# Antibody Fv mutations against a Marinimicrobia AhpC/TSA domain protein

The target is the alkyl hydroperoxide reductase subunit C/thiol specific antioxidant domain-containing protein from a Marinimicrobia bacterium.

Target sequence: MSQALAKAHIMIVITIKATWCSVCRQHLLRIKEQLGDFEKCNVSFLVLSPGSNESVQEVKFNTDFPFPFIPDQNFSIAKKLDLILSLEEIMPAIVILNEDLSIKWMREGRNVLNFGDADLKEYLGCENWI

Starting Fv, numbered sequentially along each chain: VH: EVQLVESGGGLVQPGKSLKLSCEASGFKIENAQMHWVRQAPGRGLESVAYIIPYEDTIKYADAVKGRFTVSRDNAKNLLFLQMNILKSEDTAMYYCARTRGSKSYWGQGTMVTVSS VL: DIQMTQSPSSLPASLGDRVTINCQASQDKDDFVNWYQQKPGKAPKLLIYYLSKLADGVPSRFSGSGSGRDSSFTISSLESEDIGSYYCQQYYGDYLTFGPGTKLEIK

The two are predicted to dock like this:
Amino acid sequence: MSQALAKAHIMIVITIKATWCSVCRQHLLRIKEQLGDFEKCNVSFLVLSPGSNESVQEVKFNTDFPFPFIPDQNFSIAKKLDLILSLEEIMPAIVILNEDLSIKWMREGRNVLNFGDADLKEYLGCENWI
Amino acid sequence: EVQLVESGGGLVQPGKSLKLSCEASGFKIENAQMHWVRQAPGRGLESVAYIIPYEDTIKYADAVKGRFTVSRDNAKNLLFLQMNILKSEDTAMYYCARTRGSKSYWGQGTMVTVSS
Amino acid sequence: DIQMTQSPSSLPASLGDRVTINCQASQDKDDFVNWYQQKPGKAPKLLIYYLSKLADGVPSRFSGSGSGRDSSFTISSLESEDIGSYYCQQYYGDYLTFGPGTKLEIK
Repeated sequence: MSQALAKAHIMIVITIKATWCSVCRQHLLRIKEQLGDFEKCNVSFLVLSPGSNESVQEVKFNTDFPFPFIPDQNFSIAKKLDLILSLEEIMPAIVILNEDLSIKWMREGRNVLNFGDADLKEYLGCENWI
Repeated sequence: EVQLVESGGGLVQPGKSLKLSCEASGFKIENAQMHWVRQAPGRGLESVAYIIPYEDTIKYADAVKGRFTVSRDNAKNLLFLQMNILKSEDTAMYYCARTRGSKSYWGQGTMVTVSS
Repeated sequence: DIQMTQSPSSLPASLGDRVTINCQASQDKDDFVNWYQQKPGKAPKLLIYYLSKLADGVPSRFSGSGSGRDSSFTISSLESEDIGSYYCQQYYGDYLTFGPGTKLEIK
């Protein structure tokens, strides 16, 4: 199963709780450090965040994360992914989408000891990974 | 496949303490927003507390703040509710729930009766 | 804190009736409303989330709507299995609150 996934382009959505979230920024930096490993699986990333375009672009600038950031101000995307956490926040998650934009795999939540990047790597099973 | 099972309820005198447990299966509790919800006999549902799986933020209802404490054991996939200084008003069925958006999983509840 | 009211508290109805239960928040709650069904002796079951979306496996005779402070839950044609208590629940504020409930009974 993992070998079949490595043949197709894989879209990974990373959601961040809010633009002021320092742990979310740490998560992006951890993935950035591992991009060489993820590229072996023909993957790309998309960052979904609540907040204004200006504040979301500040997060992109400060992390230098080399993928698009989407400001989901009206929560339309977060609702479709079932990731609304509260009034102005969305659940931090890692989501793999199918080509039809349905959810193939999702890992919700994180804490200071587990950002979910190990779970993502285990699911992808990229042959040069470990 | 998702299951939640509460335990630890019982009859207890006012002023005493009780610790409830919720065992989760089918998902990692550390990755989920979890709730304690109670229902007094013949009454409606009342949110007691919840924990968000981000920096372990916990919120409590005013009626229990300072008396009840939520905690987790992620390795054992357990959620706890430590209830101190129990009052007759705390008499209720206590549910453990994972509920956010379309996700809504509830245990069967554990009954707590506070009576002299 | 957002408080919820719910009407009616008790609703006797006949099979096949269109049934509507109303819920009102103390302030604007946007789409952040769920509806639950609870059978006697059982845990609550989610029927409607985000104001109007059906939960998985929920029959299409159930629906939700609303705007501003108001939310409505409708059963288009009452069936015997729909007997129970119904609760609205908001999550627009920092803390989750439930309405007081509506007991739906067959006449």

However plausible, all structures and binding effects here are computed, not measured.

## VH p.Tyr54Ala and p.Glu55Trp

These mutations remove one CDR-H2 ring and add another. The parent, initially the starting Fv, has no reliable pose, so neither old residue has assignable contacts. When both are applied, binding is expected to weaken. The variant also lacks a dependable placement, and the parent stays.

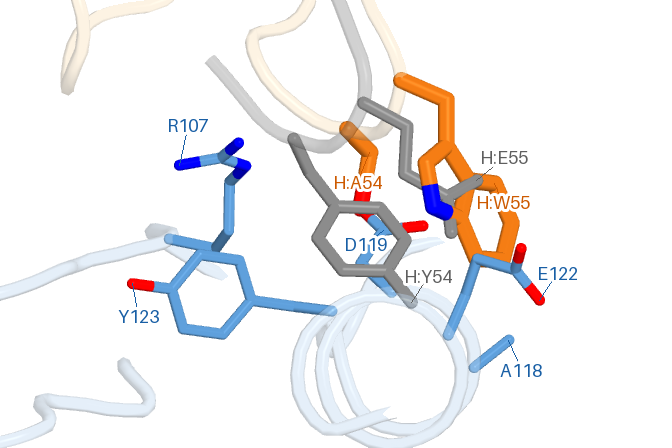
VH p.Tyr54Ala and p.Glu55Trp near target Arg107, Asp119 and Glu122, with the parent overlaid on the new pose (old side chains gray, new orange, target blue). Throughout, dashed lines are the polar contacts of just the one model drawn; only those that persist from model to model count as bonds in the text.

## VH p.Ile52Phe and p.Lys103Arg

CDR-H2 gains an aromatic ring and CDR-H3 exchanges one cation for another, both at sites without known partners. The pair is predicted to weaken binding and is dropped. No contacts emerge to explain why.

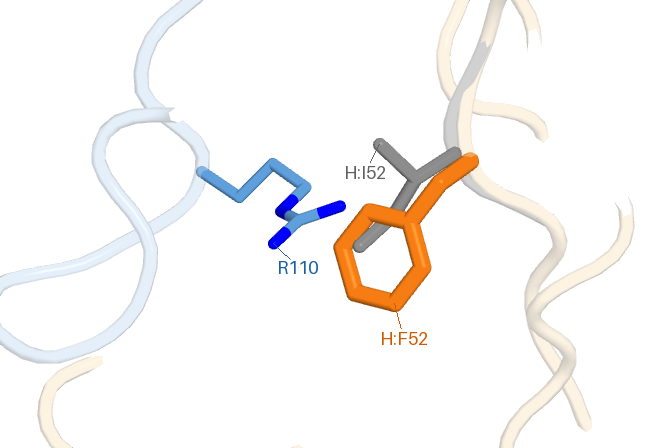
VH p.Ile52Phe near target Arg110, with the parent overlaid.

## VH p.Pro53Leu and VL p.Tyr92Leu

Leucines replace a CDR-H2 proline and a CDR-L3 tyrosine, neither reliably placed against the target. This variant's modelled engagement fades. Its pose remains uncertain, and the parent is kept.

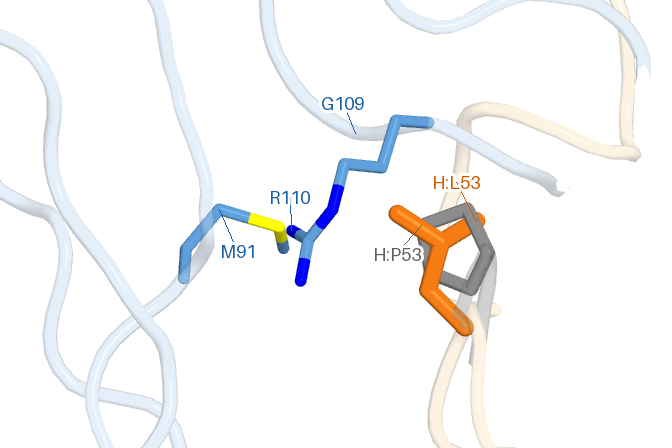
VH p.Pro53Leu with target Met91, Gly109 and Arg110.

## VH p.Tyr54Asn

A small amide replaces the CDR-H2 ring, whose contacts are undetermined. In silico, this should lower affinity. The parent's tyrosine stays, although no trustworthy pose shows why it is preferred.

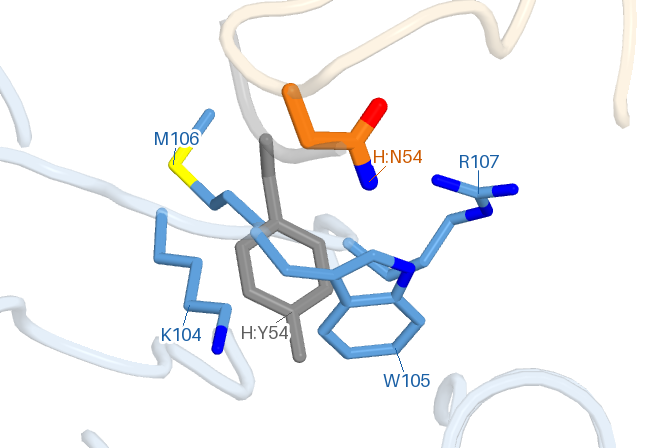
VH p.Tyr54Asn near target Lys104 to Arg107, with the parent overlaid.

## VH p.Asn31Val, VH p.Gly101Pro and VL p.Asp31Glu

These mutations make CDR-H1 more hydrophobic, stiffen CDR-H3 and lengthen a CDR-L1 acid, all at positions without established contacts. Together they are predicted to impair binding and are discarded. Docking stays ambiguous, leaving the cause open.

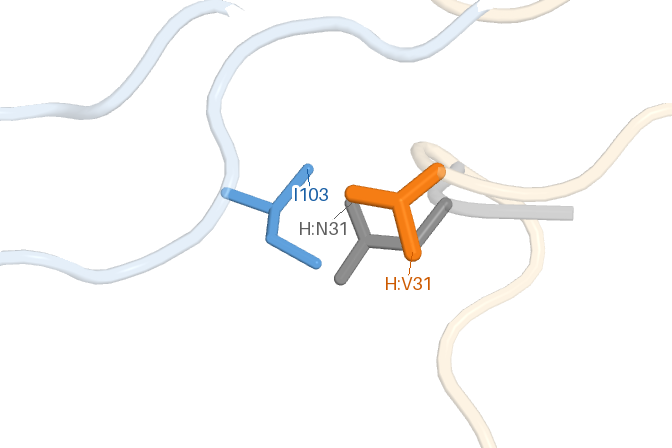
VH p.Asn31Val near target Ile103, with the parent overlaid.

## VH p.Arg98Tyr

Tyrosine replaces an arginine with no defined partner at the base of CDR-H3. The computed effect on binding is unfavorable, so the arginine remains. Losing its charge may matter, but the unsettled pose cannot confirm that.

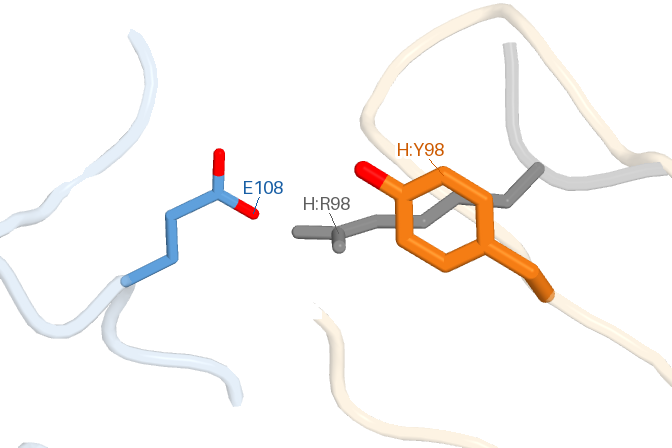
VH p.Arg98Tyr with target Glu108.

## VH p.Arg100Gly and p.Gly101Ile

CDR-H3 trades a cation for glycine and the neighboring glycine for a branched hydrophobe. Neither old residue has known contacts. With both applied, binding is expected to weaken. No credible interface appears, and the parent stands.

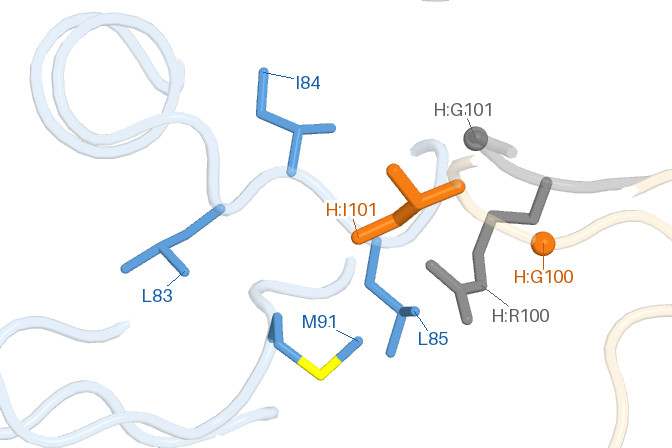
VH p.Arg100Gly and p.Gly101Ile near target Leu83, Ile84, Leu85 and Met91, with the parent overlaid.

## VH p.Ile52Phe, VL p.Asp30Arg and VL p.Tyr95Phe

The CDR-H2 phenylalanine returns, alongside a charge reversal in CDR-L1 and a hydroxyl removal in CDR-L3. The old residues have no assignable partners. The combination is predicted to strengthen binding and becomes the parent.

A pose now emerges. VH Phe52 grazes target Ser86 and Glu89, VL Arg30 brushes target Asn74 and Phe75, and VL Phe95 makes no consistent contact. Such light contacts explain little, and no mutation earns individual credit.

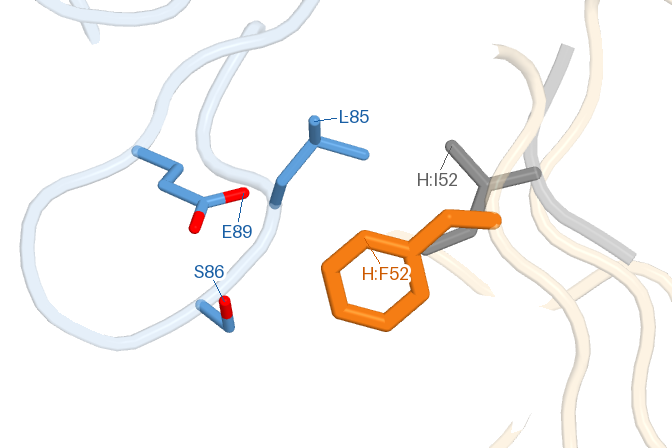
VH p.Ile52Phe with target Leu85, Ser86 and Glu89.

## VH p.Lys103Arg and VL p.Phe32Leu

Arginine replaces VH Lys103, which forms a salt bridge with target Glu108. Leucine replaces VL Phe32, which rests against target Ile84. This variant's modelled engagement intensifies, and it becomes the parent.

VH Arg103 keeps the bridge, while VL Leu32 reaches target Ile84, Ser86 and Leu87. VH Phe52 settles against target Leu85, though VL Tyr50 loses a hydrogen bond to the target's Ile84 backbone. Leucine may fit this largely hydrophobic loop better than a flat ring, but its effect is not isolated. VH Phe52 and Arg103, unfavorable together earlier, are now both retained, suggesting that context matters.

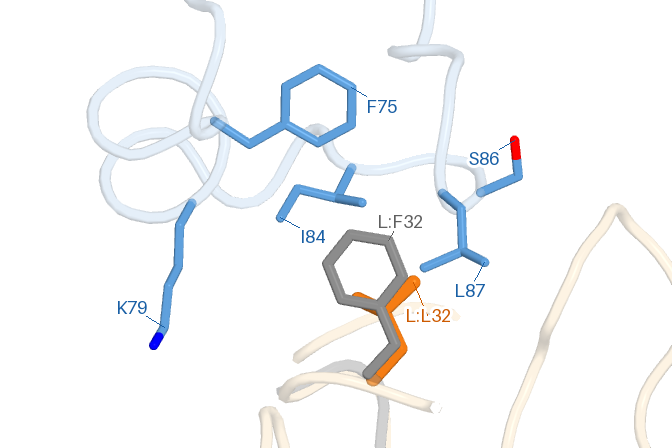
VL p.Phe32Leu with target Ile84, Ser86 and Leu87.

## VL p.Asp28Ser, p.Tyr50Val and p.Tyr91Lys

In the parent, VL Asp28 skims target Leu87, and VL Tyr91 skims target Leu85 and Ser86. VL Tyr50 lies against target Lys79 and Ile84 and hydrogen-bonds to target Asp82. In silico, replacing all three should leave affinity about the same, so the parent stays.

The pose shifts: VL Val50 meets target Ser86, while VL Ser28 and Lys91 have no stable partners. This may reflect a comparable alternative fit, so it says little about tolerance within the parent's pose.

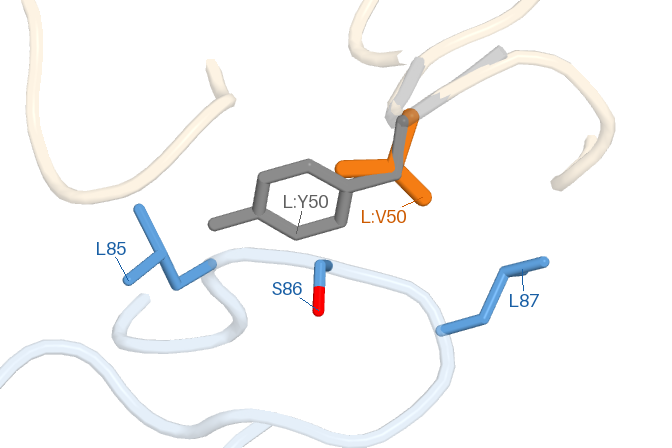
VL p.Tyr50Val near target Leu85, Ser86 and Leu87, with the parent overlaid.

## VL p.Tyr92Ala

Alanine replaces the CDR-L3 tyrosine that leans on target Leu87. This is predicted to improve binding by a large margin, and the variant becomes the parent.

VL Ala92 still touches target Leu87 and adds a hydrogen bond between their backbones. VH Pro53 gains contact with target Gly109, while VH Arg100 leaves target Leu85. The likely reason is that removing bulk lets the two loops approach closely enough to pair. The earlier leucine here came with another mutation and no reliable pose, so it offers no clean comparison.

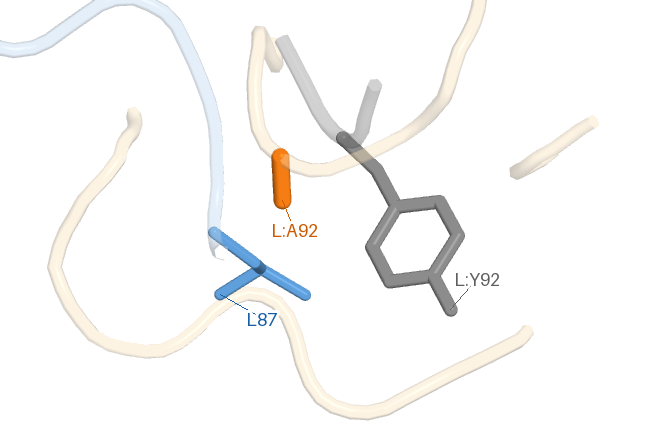
VL p.Tyr92Ala with target Leu87.

## VL p.Leu32Val and p.Gly93Arg

These mutations shorten VL Leu32, which contacts target Ile84, Ser86 and Leu87, and add a long cation at VL Gly93, which grazes target Ser86. Their computed effect is strongly unfavorable, and the parent is kept.

VL Val32 loses target Ser86, which VL Arg93 only brushes. VH Tyr54 gains target Arg110, but VH Pro53 leaves target Met91 and Gly109, and VL Arg30 leaves target Phe75. VL Asp94 also approaches target Glu89, putting like charges together. Looser packing and repulsion plausibly contribute, and either mutation could be responsible.

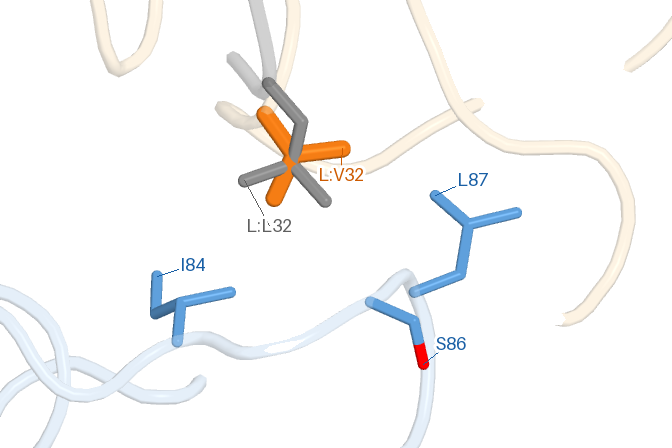
VL p.Leu32Val with target Ile84, Ser86 and Leu87.

## VH p.Tyr54Phe and p.Arg100Glu

VH Tyr54, which loses its hydroxyl, sits against target Lys17, Leu85, Met91 and Pro92. VH Arg100, whose charge is reversed, bridges to target Glu108, touches target Met91 and hydrogen-bonds to the target's Asp82 backbone. When both mutations are applied, binding is expected to weaken sharply. The parent stays.

The Fv moves to another pose, with VH Phe54 against target Gln26, Leu29 and Glu33, and VH Glu100 paired with target Arg30. An acid facing target Glu108 would plausibly destabilize the original pose, although the hydroxyl's loss is not tested separately.

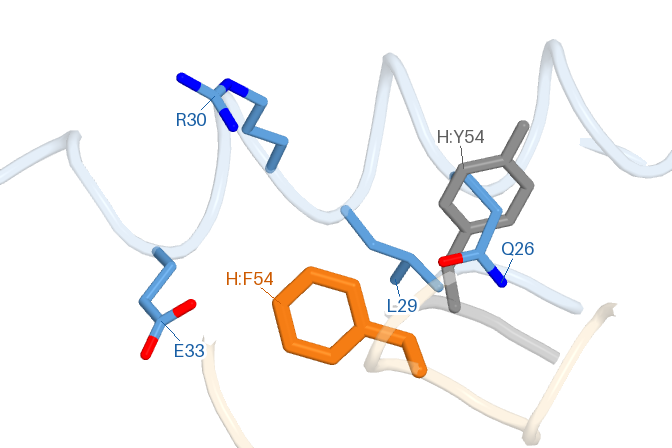
VH p.Tyr54Phe near target Gln26, Leu29, Arg30 and Glu33, with the parent overlaid.

## VH p.Pro53Gly

Glycine replaces the CDR-H2 proline, which contacts target Met91 and Gly109 and shares a backbone hydrogen bond with target Arg110. The mutation is predicted to leave binding essentially as is and is not carried forward.

VH Gly53 only skims target Arg110 and Asn111, and VL Lys53 leaves target Lys79. Compensation may come from VH Arg98 bridging to target Glu108 and VH Arg100 regaining target Leu85.

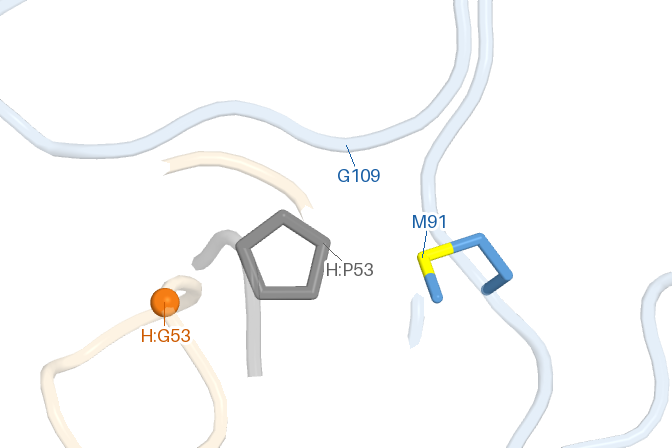
VH p.Pro53Gly with target Met91 and Gly109.

## VH p.Tyr54Asp and p.Glu55Asp

Aspartates replace VH Tyr54, nestled among target Lys17, Leu85, Met91 and Pro92, and VH Glu55, which touches target Val23. This variant's modelled engagement remains about steady, so the parent is retained.

VH Asp54 forms salt bridges with target Lys17 and Arg110, while VH Asp55 has no lasting contact. VH Arg98 gains target Glu108 and VH Arg100 gains target Leu85, whereas VH Pro53 loses target Gly109 and VL Lys53 loses target Lys79. Charge pairing appears to offset the lost packing.

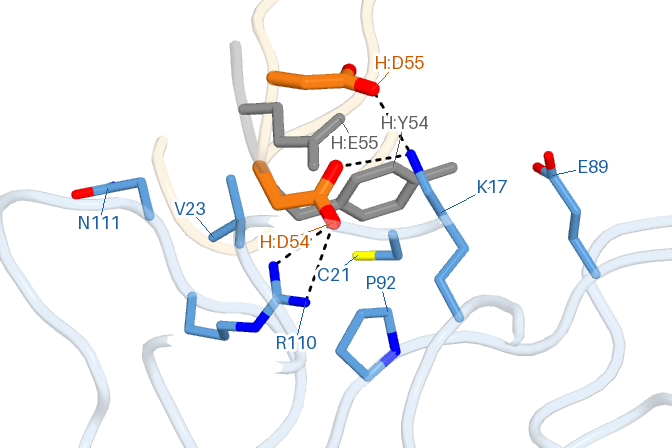
VH p.Tyr54Asp and p.Glu55Asp with target Lys17, Val23, Pro92 and Arg110.

## The resulting Fv

The best design is the VL p.Tyr92Ala variant, which also carries VH p.Ile52Phe and p.Lys103Arg and VL p.Asp30Arg, p.Phe32Leu and p.Tyr95Phe. It is predicted to bind far better than the starting Fv, with moderate confidence in the interface.

Final sequence: VH: EVQLVESGGGLVQPGKSLKLSCEASGFKIENAQMHWVRQAPGRGLESVAYIFPYEDTIKYADAVKGRFTVSRDNAKNLLFLQMNILKSEDTAMYYCARTRGSRSYWGQGTMVTVSS VL: DIQMTQSPSSLPASLGDRVTINCQASQDKRDLVNWYQQKPGKAPKLLIYYLSKLADGVPSRFSGSGSGRDSSFTISSLESEDIGSYYCQQYAGDFLTFGPGTKLEIK

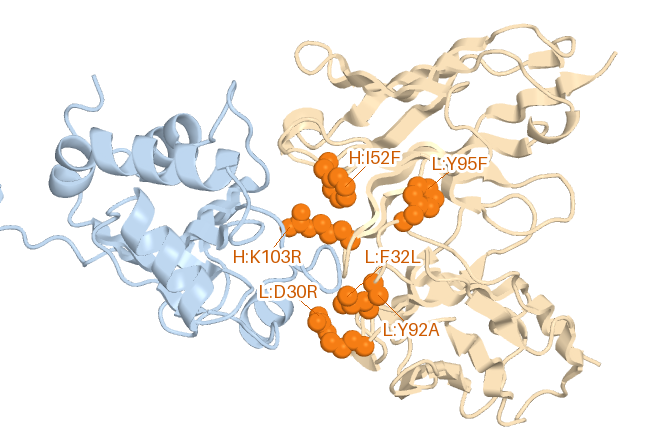
The final complex, with the target pale blue, the Fv pale orange and mutated side chains as orange spheres.

## What the predictions favor

The predictions favor a close fit along the target's Ile84 to Leu87 loop. The clearest lesson is a small side chain at VL 92, where alanine allows backbone pairing with target Leu87. Hydrophobic VL Leu32 and VH Phe52 cover the same loop, and VL Arg30 lies against target Phe75 and Leu87.

Around that loop, the models favor complementary polar groups. VH Arg100 and Arg103 pair with target Glu108, and VL Asp31 pairs with target Lys79. VH Ser102 and VL Tyr50 hydrogen-bond to target Asp82, as VH Asn31 does to target Arg107. CDR-H2 allows more latitude: VH 53 accepts proline or glycine, and VH 54 accepts tyrosine for packing or, alongside VH Asp55, aspartate for salt bridges.

The predictions argue against restoring tyrosine at VL 92. On evidence from paired mutations, they also discourage an acid at VH 100, and shortening VL 32 while enlarging VL 93, which brings VL Asp94 toward target Glu89.